The target is the competence protein ComEA from Oceanospirillaceae, or possibly one domain of it. ComEA proteins help bacteria take up DNA from their surroundings.

Target sequence: MKGFIALFALAISLTFSSVHAEEPNGPVNINTASAEELSELKGVGKTKAEAIVAHRNEHGEFSKVEDLTQVKGIGESILKSNRPLLSLE

The site takes in a loop from Pro24 to Val28, a helix–loop–helix stretch from Glu37 to Lys48, and a helical patch from Lys80 to Leu85. It offers a mix of charged side chains, nonpolar surface and loop backbone.

The binder is a nanobody (VHH) of 119 residues, numbered sequentially along the chain and not by an antibody scheme.

Starting sequence: QVQLVESGGGLVQAGGSLRLSCAASGYPVSSLNMGWYRQAPGKERELVAGILPKSGSTYYADSVKGRFTISRDNAKNTVYLQMNSLKPEDTAVYYCAAYFAGRSDFDYWGQGTQVTVSS

All structures and outcomes described here are predicted by a model, and none comes from an experiment. Each mutant is built on and compared with the baseline, the best design up to that point. The first baseline is the starting design, which the model cannot place on the target with confidence.

## Mutant 1: P53R and Y59M

With P53R and Y59M in the binder's CDR2, computed binding goes down. The first mutation trades a rigid proline for a long, positive side chain, and the second trades an aromatic ring for a flexible, nonpolar one. Neither design has a reliable pose, so contacts cannot explain the drop. The pair is discarded.

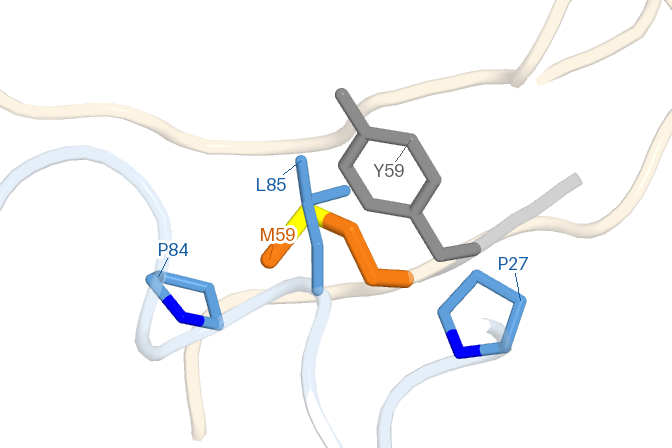
Y59M near target Pro27, Pro84 and Leu85, with the old side chain gray, the new one orange and target residues blue. The close-ups each come from a single predicted structure, whose polar contacts are dashed; some don't hold up in repeat predictions, and the text doesn't count them.

## Mutant 2: S104A

S104A, in CDR3, leaves predicted affinity about level. It removes a hydroxyl group, but the binder's placement is uncertain both with and without it, so the result says little about what this position needs. The baseline keeps Ser104.

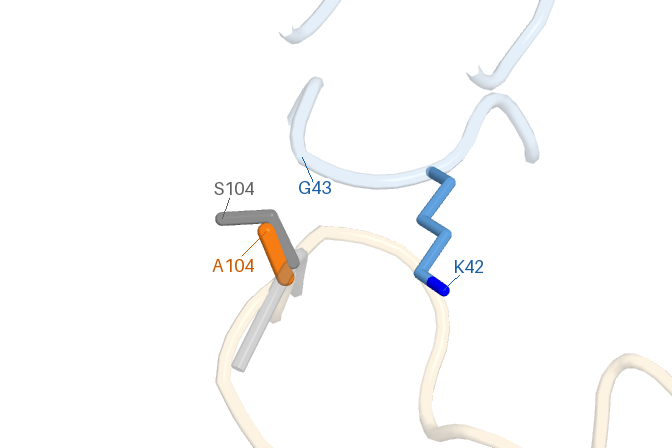
S104A beside target Lys42 and Gly43.

## Mutant 3: P53K

The P53K mutant is about as likely to bind as the baseline, by the model. The new CDR2 lysine only grazes target Glu40. Their charges are complementary, but no salt bridge appears, and the mutation is not kept.

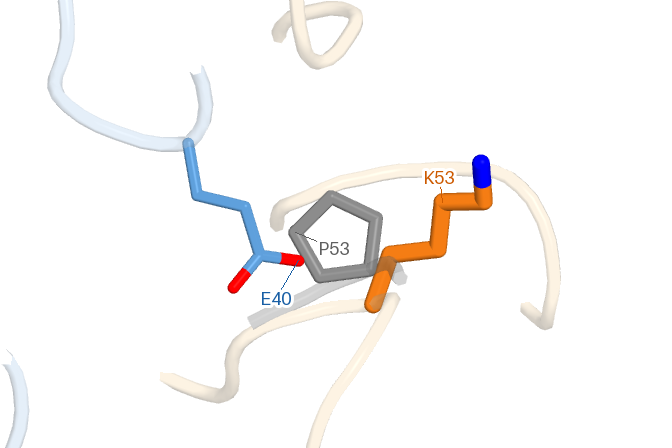
P53K and target Glu40.

## Mutant 4: S55M and Y99W

When S55M in CDR2 is combined with Y99W in CDR3, predicted affinity rises. The binder now has a defined pose. Met55 lies against target Pro27, Glu37 and Glu40, while Trp99 rests on target Leu41 and Lys42 and hydrogen-bonds to the backbone of Glu40.

Methionine offers more nonpolar surface than serine, and tryptophan pairs a broad ring with an NH donor suited to a backbone carbonyl. Either could help seat the binder, and their shares cannot be separated here. Both enter the baseline.

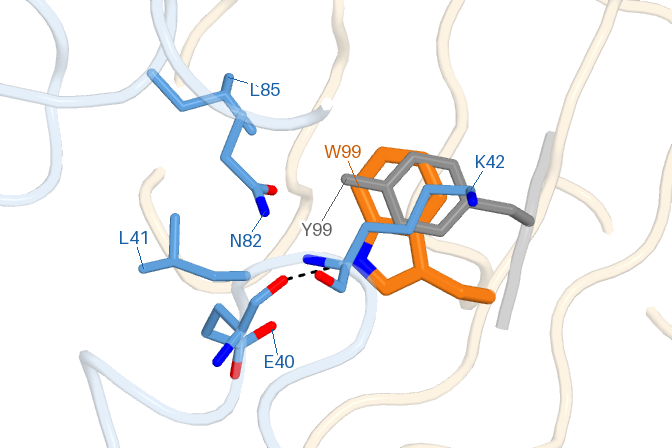
Y99W among target Glu40, Leu41, Lys42, Asn82 and Leu85.

## Mutant 5: A101S and R103S

A101S and R103S, both in CDR3, make computed binding go up. Ala101 simply touches target Glu40, whereas Ser101 forms a hydrogen bond with it. Position 103 stays marginal, with arginine brushing target Gly45 and serine brushing Gly43, Val44 and Gly45. Binder Ser104 stops resting against Gly43.

The new hydrogen bond is a plausible cause, but so is removing a bulky positive residue near a lysine-rich stretch of the target. Both mutations are carried forward.

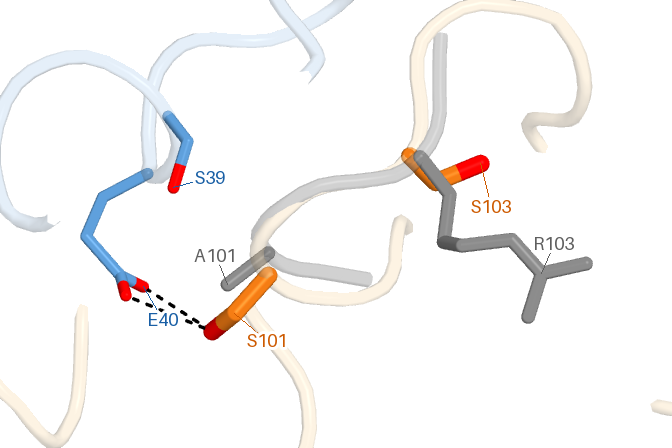
A101S and R103S with target Ser39 and Glu40.

## Mutant 6: S57F and G102D

Pairing S57F in CDR2 with G102D in CDR3 makes the nanobody less likely to bind, by the model. Asp102 keeps the glycine's backbone-to-backbone hydrogen bond with target Ser39, adds contact with Ser39 and Lys46, and bonds to the Lys46 backbone. Phe57 reaches target Pro27, whereas Ser57 has no lasting contact, and binder Tyr59 shifts from Pro27 to Pro84.

The added contacts bring no predicted gain, and this pair alone cannot show which mutation is responsible. Neither is kept.

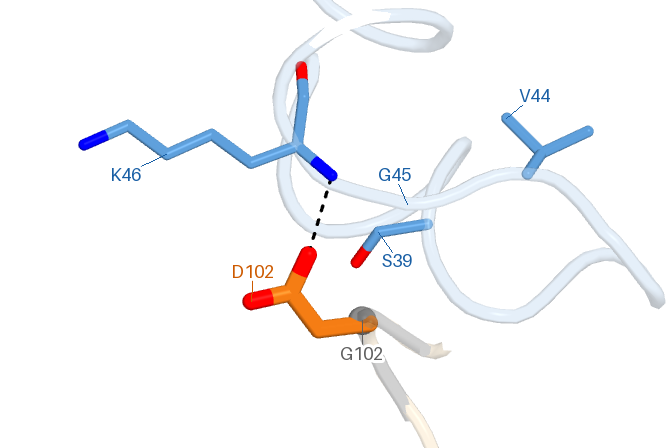
G102D near target Ser39, Val44, Gly45 and Lys46.

## Mutant 7: S57F

With S57F alone, predicted affinity falls. Phe57 again sits against target Pro27 as binder Tyr59 moves to Pro84, and binder Trp99 loses its contact with target Leu41. An aromatic ring often stacks well on proline, but this one seems to displace existing contacts. It could account for the previous mutant's decline without any harm from G102D. Ser57 stays.

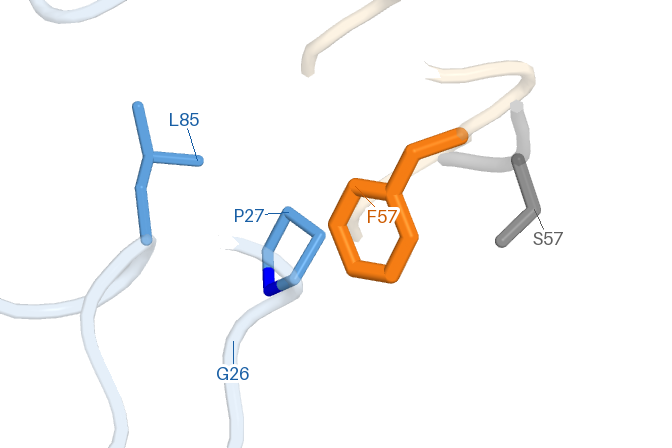
S57F beside target Gly26, Pro27 and Leu85.

## Mutant 8: S104A

On the current baseline, S104A sends computed binding down. Ser104 now hydrogen-bonds to target Lys48, which alanine cannot do, and Ala104 only skims Gly43 and Gly45. Binder Ser57 picks up a contact with target Pro27, but the mutant is still rejected.

The same mutation is neutral in the starting design, probably because the hydroxyl matters only once the loop is held near a partner.

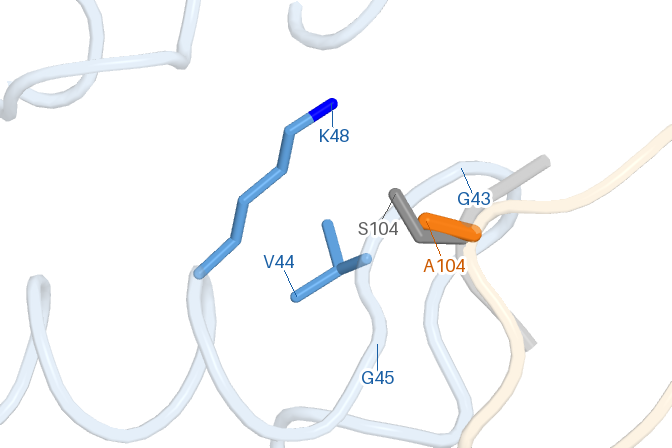
S104A with target Gly43, Val44, Gly45 and Lys48.

## Mutant 9: F106R

Predicted affinity falls sharply with F106R in CDR3. The model can no longer settle on a pose, even though Phe106 has no consistent contact with the target. Interface contacts therefore do not explain the result. The ring may support the loop's own shape in a way that a charged arginine cannot. Phe106 is retained.

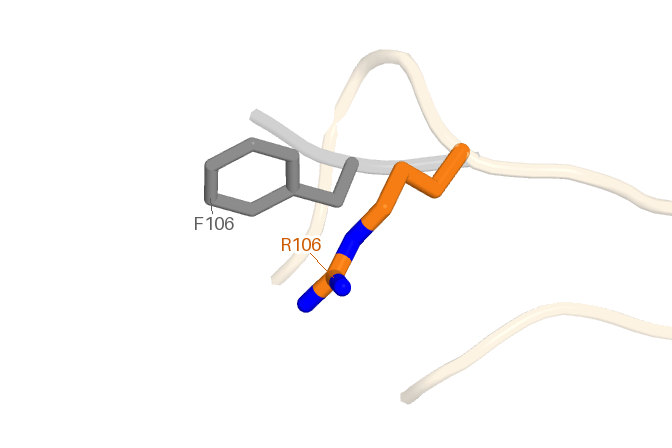
F106R, with no target residue close enough to be drawn.

## Mutant 10: P53A and S57F

Computed binding goes down when P53A and S57F are made together in CDR2. Pro53 has no stable contact, while the backbone of Ala53 hydrogen-bonds to target Glu40. Phe57 once more meets target Pro27. Binder Leu52 gains contact with Glu40, and binder Lys54 forms a salt bridge with target Glu36.

In exchange, binder Asn33 loses a hydrogen bond to Glu40, and binder Tyr37 loses both its bond to the backbone of target Ser81 and its packing there. The binder appears to shift toward CDR2 at the expense of other contacts. Since S57F is unfavorable alone, the effect of P53A is unclear. Both are dropped.

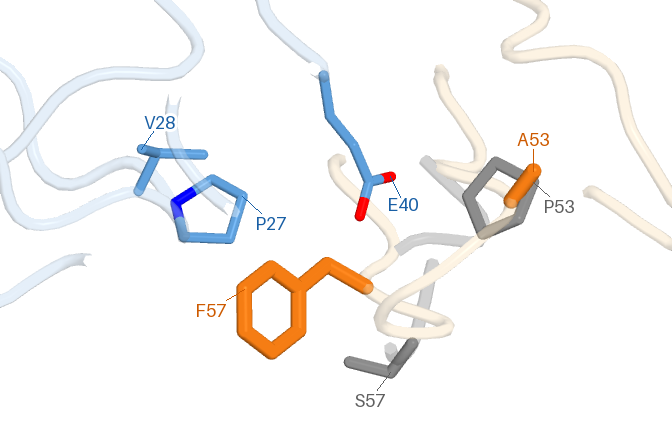
S57F and P53A near target Pro27, Val28 and Glu40, with the old binder laid onto the new pose.

## Mutant 11: G102E and S104I

The mutant carrying G102E and S104I in CDR3 is far less likely to bind, by the model. In the baseline, Gly102 bonds backbone to backbone with target Ser39, and Ser104 bonds to Lys48. The mutant has no dependable pose.

Isoleucine lacks the hydroxyl, and two larger side chains may crowd a loop that runs close to the target. Glycine is not strictly required for the pose, since Asp102 preserves the Ser39 bond. Neither mutation is kept.

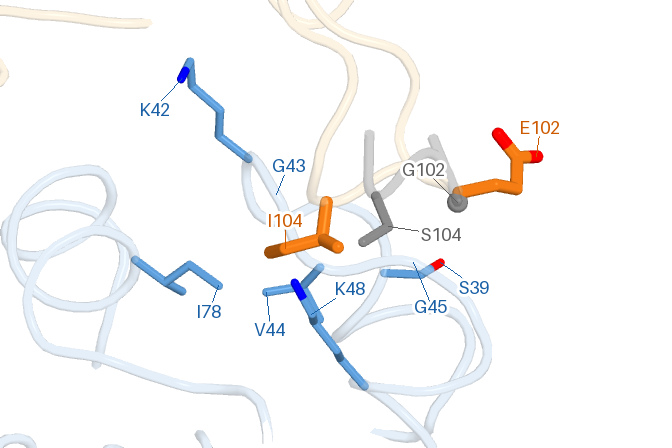
G102E and S104I laid onto the baseline's pose, near target Ser39, Lys42 to Gly45, Lys48 and Ile78.

## Mutant 12: S101N

S101N brings a large fall in predicted affinity. The hydrogen bond from Ser101 to target Glu40 disappears along with any well-defined pose. Asparagine can also donate hydrogen bonds, so polarity is evidently not enough. Both alanine and serine are compatible with a pose, which suggests that this spot has room only for a small side chain. Ser101 remains.

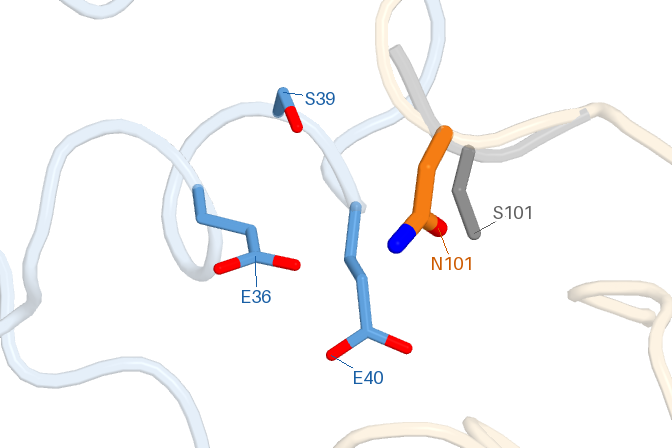
S101N near target Glu36, Ser39 and Glu40.

## Mutant 13: Y59N

With Y59N in CDR2, computed binding goes up by a wide margin. Tyr59 lies against target Pro27 and Leu85. The shorter Asn59 leaves Leu85, nestles against Gly26 and Pro27, and hydrogen-bonds to the Gly26 backbone.

Its neighbors adjust too. The backbones of binder Met55 and Gly56 both bond to target Asn25, and binder Leu52 gains contact with Glu40, although Met55 leaves Pro27. Swapping the ring for a compact amide apparently lets CDR2 pair with the target's loop. This mutant becomes the baseline.

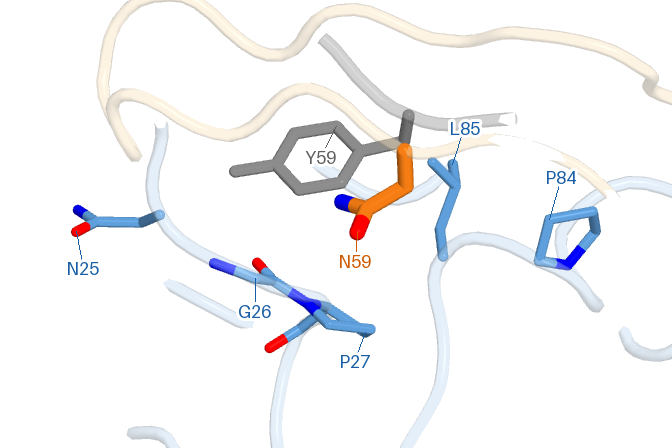
Y59N among target Asn25, Gly26, Pro27, Pro84 and Leu85.

## Mutant 14: W99I and S103H

Together, W99I and S103H in CDR3 cause predicted affinity to fall steeply. The model no longer places the binder reliably. In the baseline, Trp99 covers target Leu41 and Lys42 and bonds to the Glu40 backbone, while Ser103 only brushes Ser39 and Gly43 to Gly45. The tryptophan has more to lose, but a bulkier histidine could also interfere. The pair is set aside.

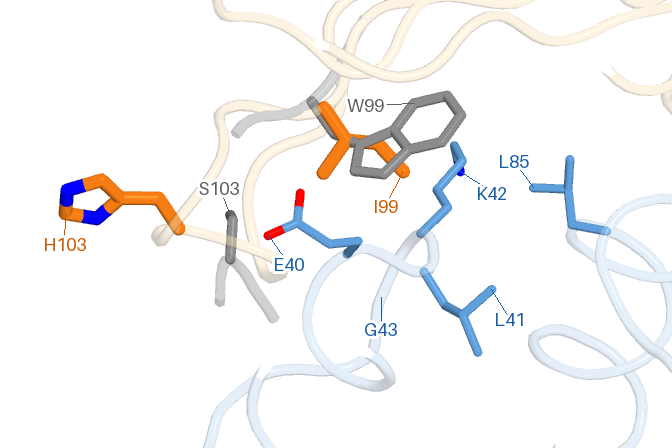
W99I and S103H laid onto the baseline's pose, near target Glu40 to Gly43 and Leu85.

## Mutant 15: N59L

N59L makes the design less likely to bind, by the model. Leu59 touches target Pro27, Pro84 and Leu85 but cannot make the asparagine's hydrogen bond to Gly26. Binder Ser57 gains contact with Pro27, while binder Leu47 leaves target Asn82, Leu52 leaves Glu40, and Met55 loses its backbone bond to Asn25.

Leucine and asparagine are similar in size, so the benefit of Asn59 probably depends on its polar amide and not just on being smaller than tyrosine. Asn59 stays.

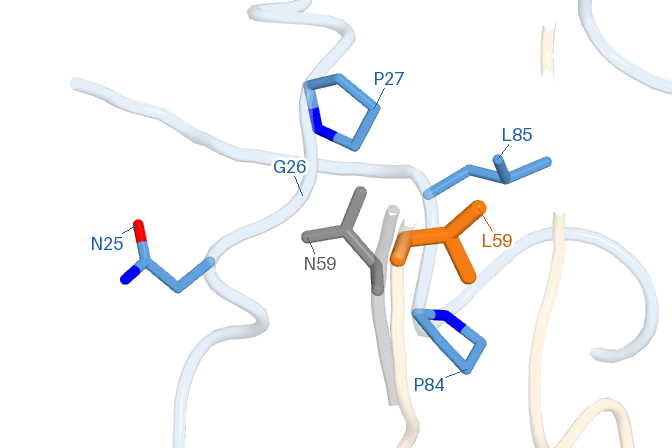
N59L among target Asn25, Gly26, Pro27, Pro84 and Leu85.

## Mutant 16: W99D

Computed binding goes down heavily with W99D. The binder's placement becomes uncertain. Aspartate might seem a match for target Lys42, but it has neither the ring that covers Leu41 and Lys42 nor a donor for the Glu40 backbone. It would also put a negative charge near Glu40. The mutation is rejected.

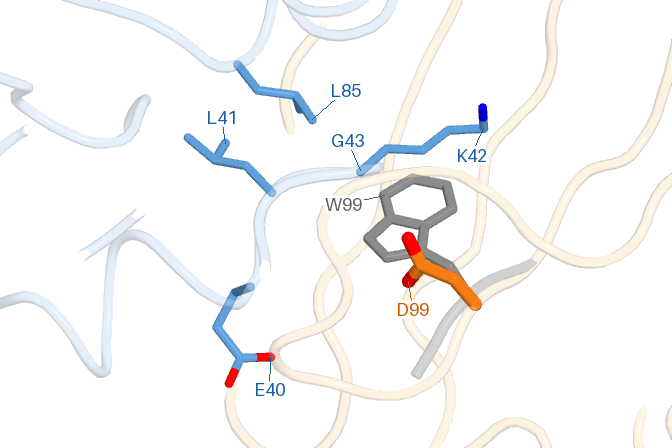
W99D laid onto the baseline's pose, beside target Glu40 to Gly43 and Leu85.

## Mutant 17: W99I

W99I by itself leaves the nanobody much less likely to bind, by the model. Again no trustworthy pose emerges, so this mutation can account for mutant 14 without S103H. A nonpolar side chain is not sufficient here, presumably because isoleucine lacks the flat surface and NH donor that tryptophan presents to target Glu40, Leu41 and Lys42. Trp99 is retained.

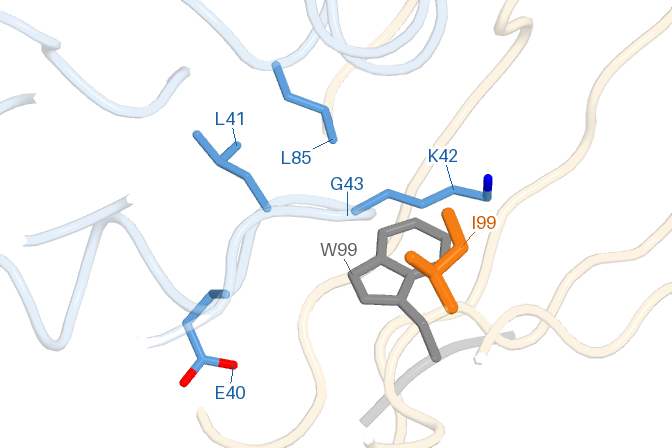
W99I laid onto the baseline's pose, beside target Glu40 to Gly43 and Leu85.

## Mutant 18: N33R and S57H

For N33R in CDR1 with S57H in CDR2, predicted affinity falls a long way. In the baseline, Asn33 hydrogen-bonds to both the side chain and the backbone of target Glu40, and Ser57 now bonds to the Gly26 backbone. The mutant has no settled pose.

Arginine complements the charge of Glu40 but may be too long for this spot, and histidine may crowd the Gly26 loop. Either could be responsible, and neither is kept.

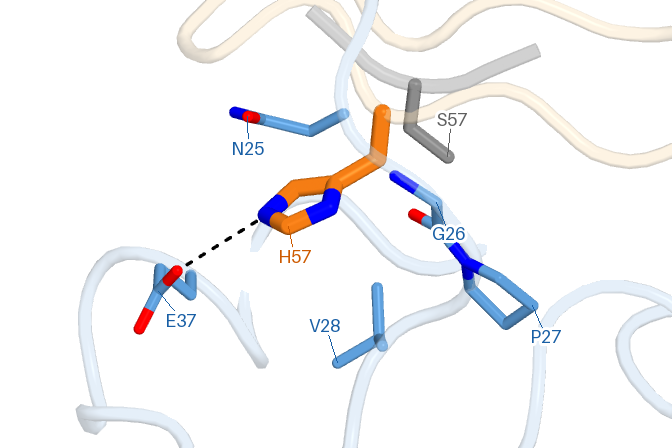
S57H near target Asn25 to Val28 and Glu37.

## What the target wants

The best design is mutant 13, which carries S55M, Y59N, Y99W, A101S and R103S. Its modelled interface is confident, and its predicted affinity is far above that of the starting design.

Final sequence: QVQLVESGGGLVQAGGSLRLSCAASGYPVSSLNMGWYRQAPGKERELVAGILPKMGSTNYADSVKGRFTISRDNAKNTVYLQMNSLKPEDTAVYYCAAWFSGSSDFDYWGQGTQVTVSS

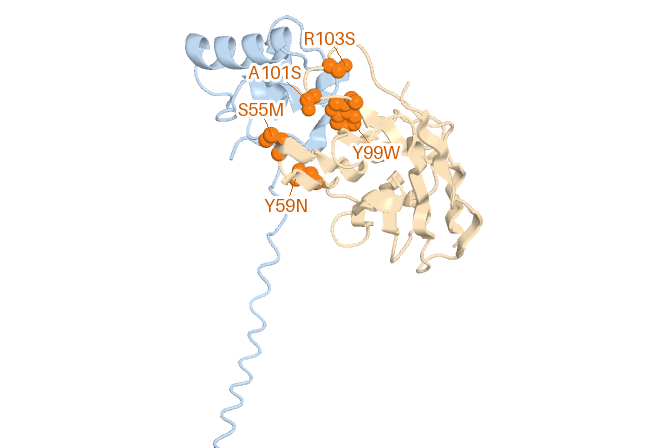
The whole final complex, with the target pale blue, the binder pale orange and side chains that differ from the start shown as orange spheres.

The predictions favor a binder that surrounds target Glu40. Binder Asn33, Trp99 and Ser101 hydrogen-bond to this residue, while Leu52, Lys54 and Met55 lie against it. Position 99 does best with tryptophan, which also covers Leu41 and Lys42, and position 101 with a small donor such as serine. Further along CDR3, Gly102 pairs with the backbone of target Ser39, and the small, polar Ser104 bonds to Lys48 and the Gly43 backbone.

At the target's Pro24–Pro27 loop, the model prefers hydrogen bonds to added nonpolar contact. The backbones of binder Met55, Gly56 and Thr58 bond to Asn25, and Ser57 and Asn59 bond to the Gly26 backbone. A compact amide is the favored side chain at position 59.

Residues that no mutant alters complete the interface. Binder Tyr37 bonds to the backbone of target Ser81, Glu44 forms a salt bridge with Lys80, and Leu47 sits against Asn82, Pro84 and Leu85. Target Lys42 makes a salt bridge with binder Asp107 and rests against Trp109.

The predictions argue against isoleucine or aspartate at 99, asparagine at 101, loss of the hydroxyl at 104, phenylalanine at 57, and tyrosine or leucine at 59. They also disfavor arginine in place of Phe106, even though that residue makes no lasting contact with the target.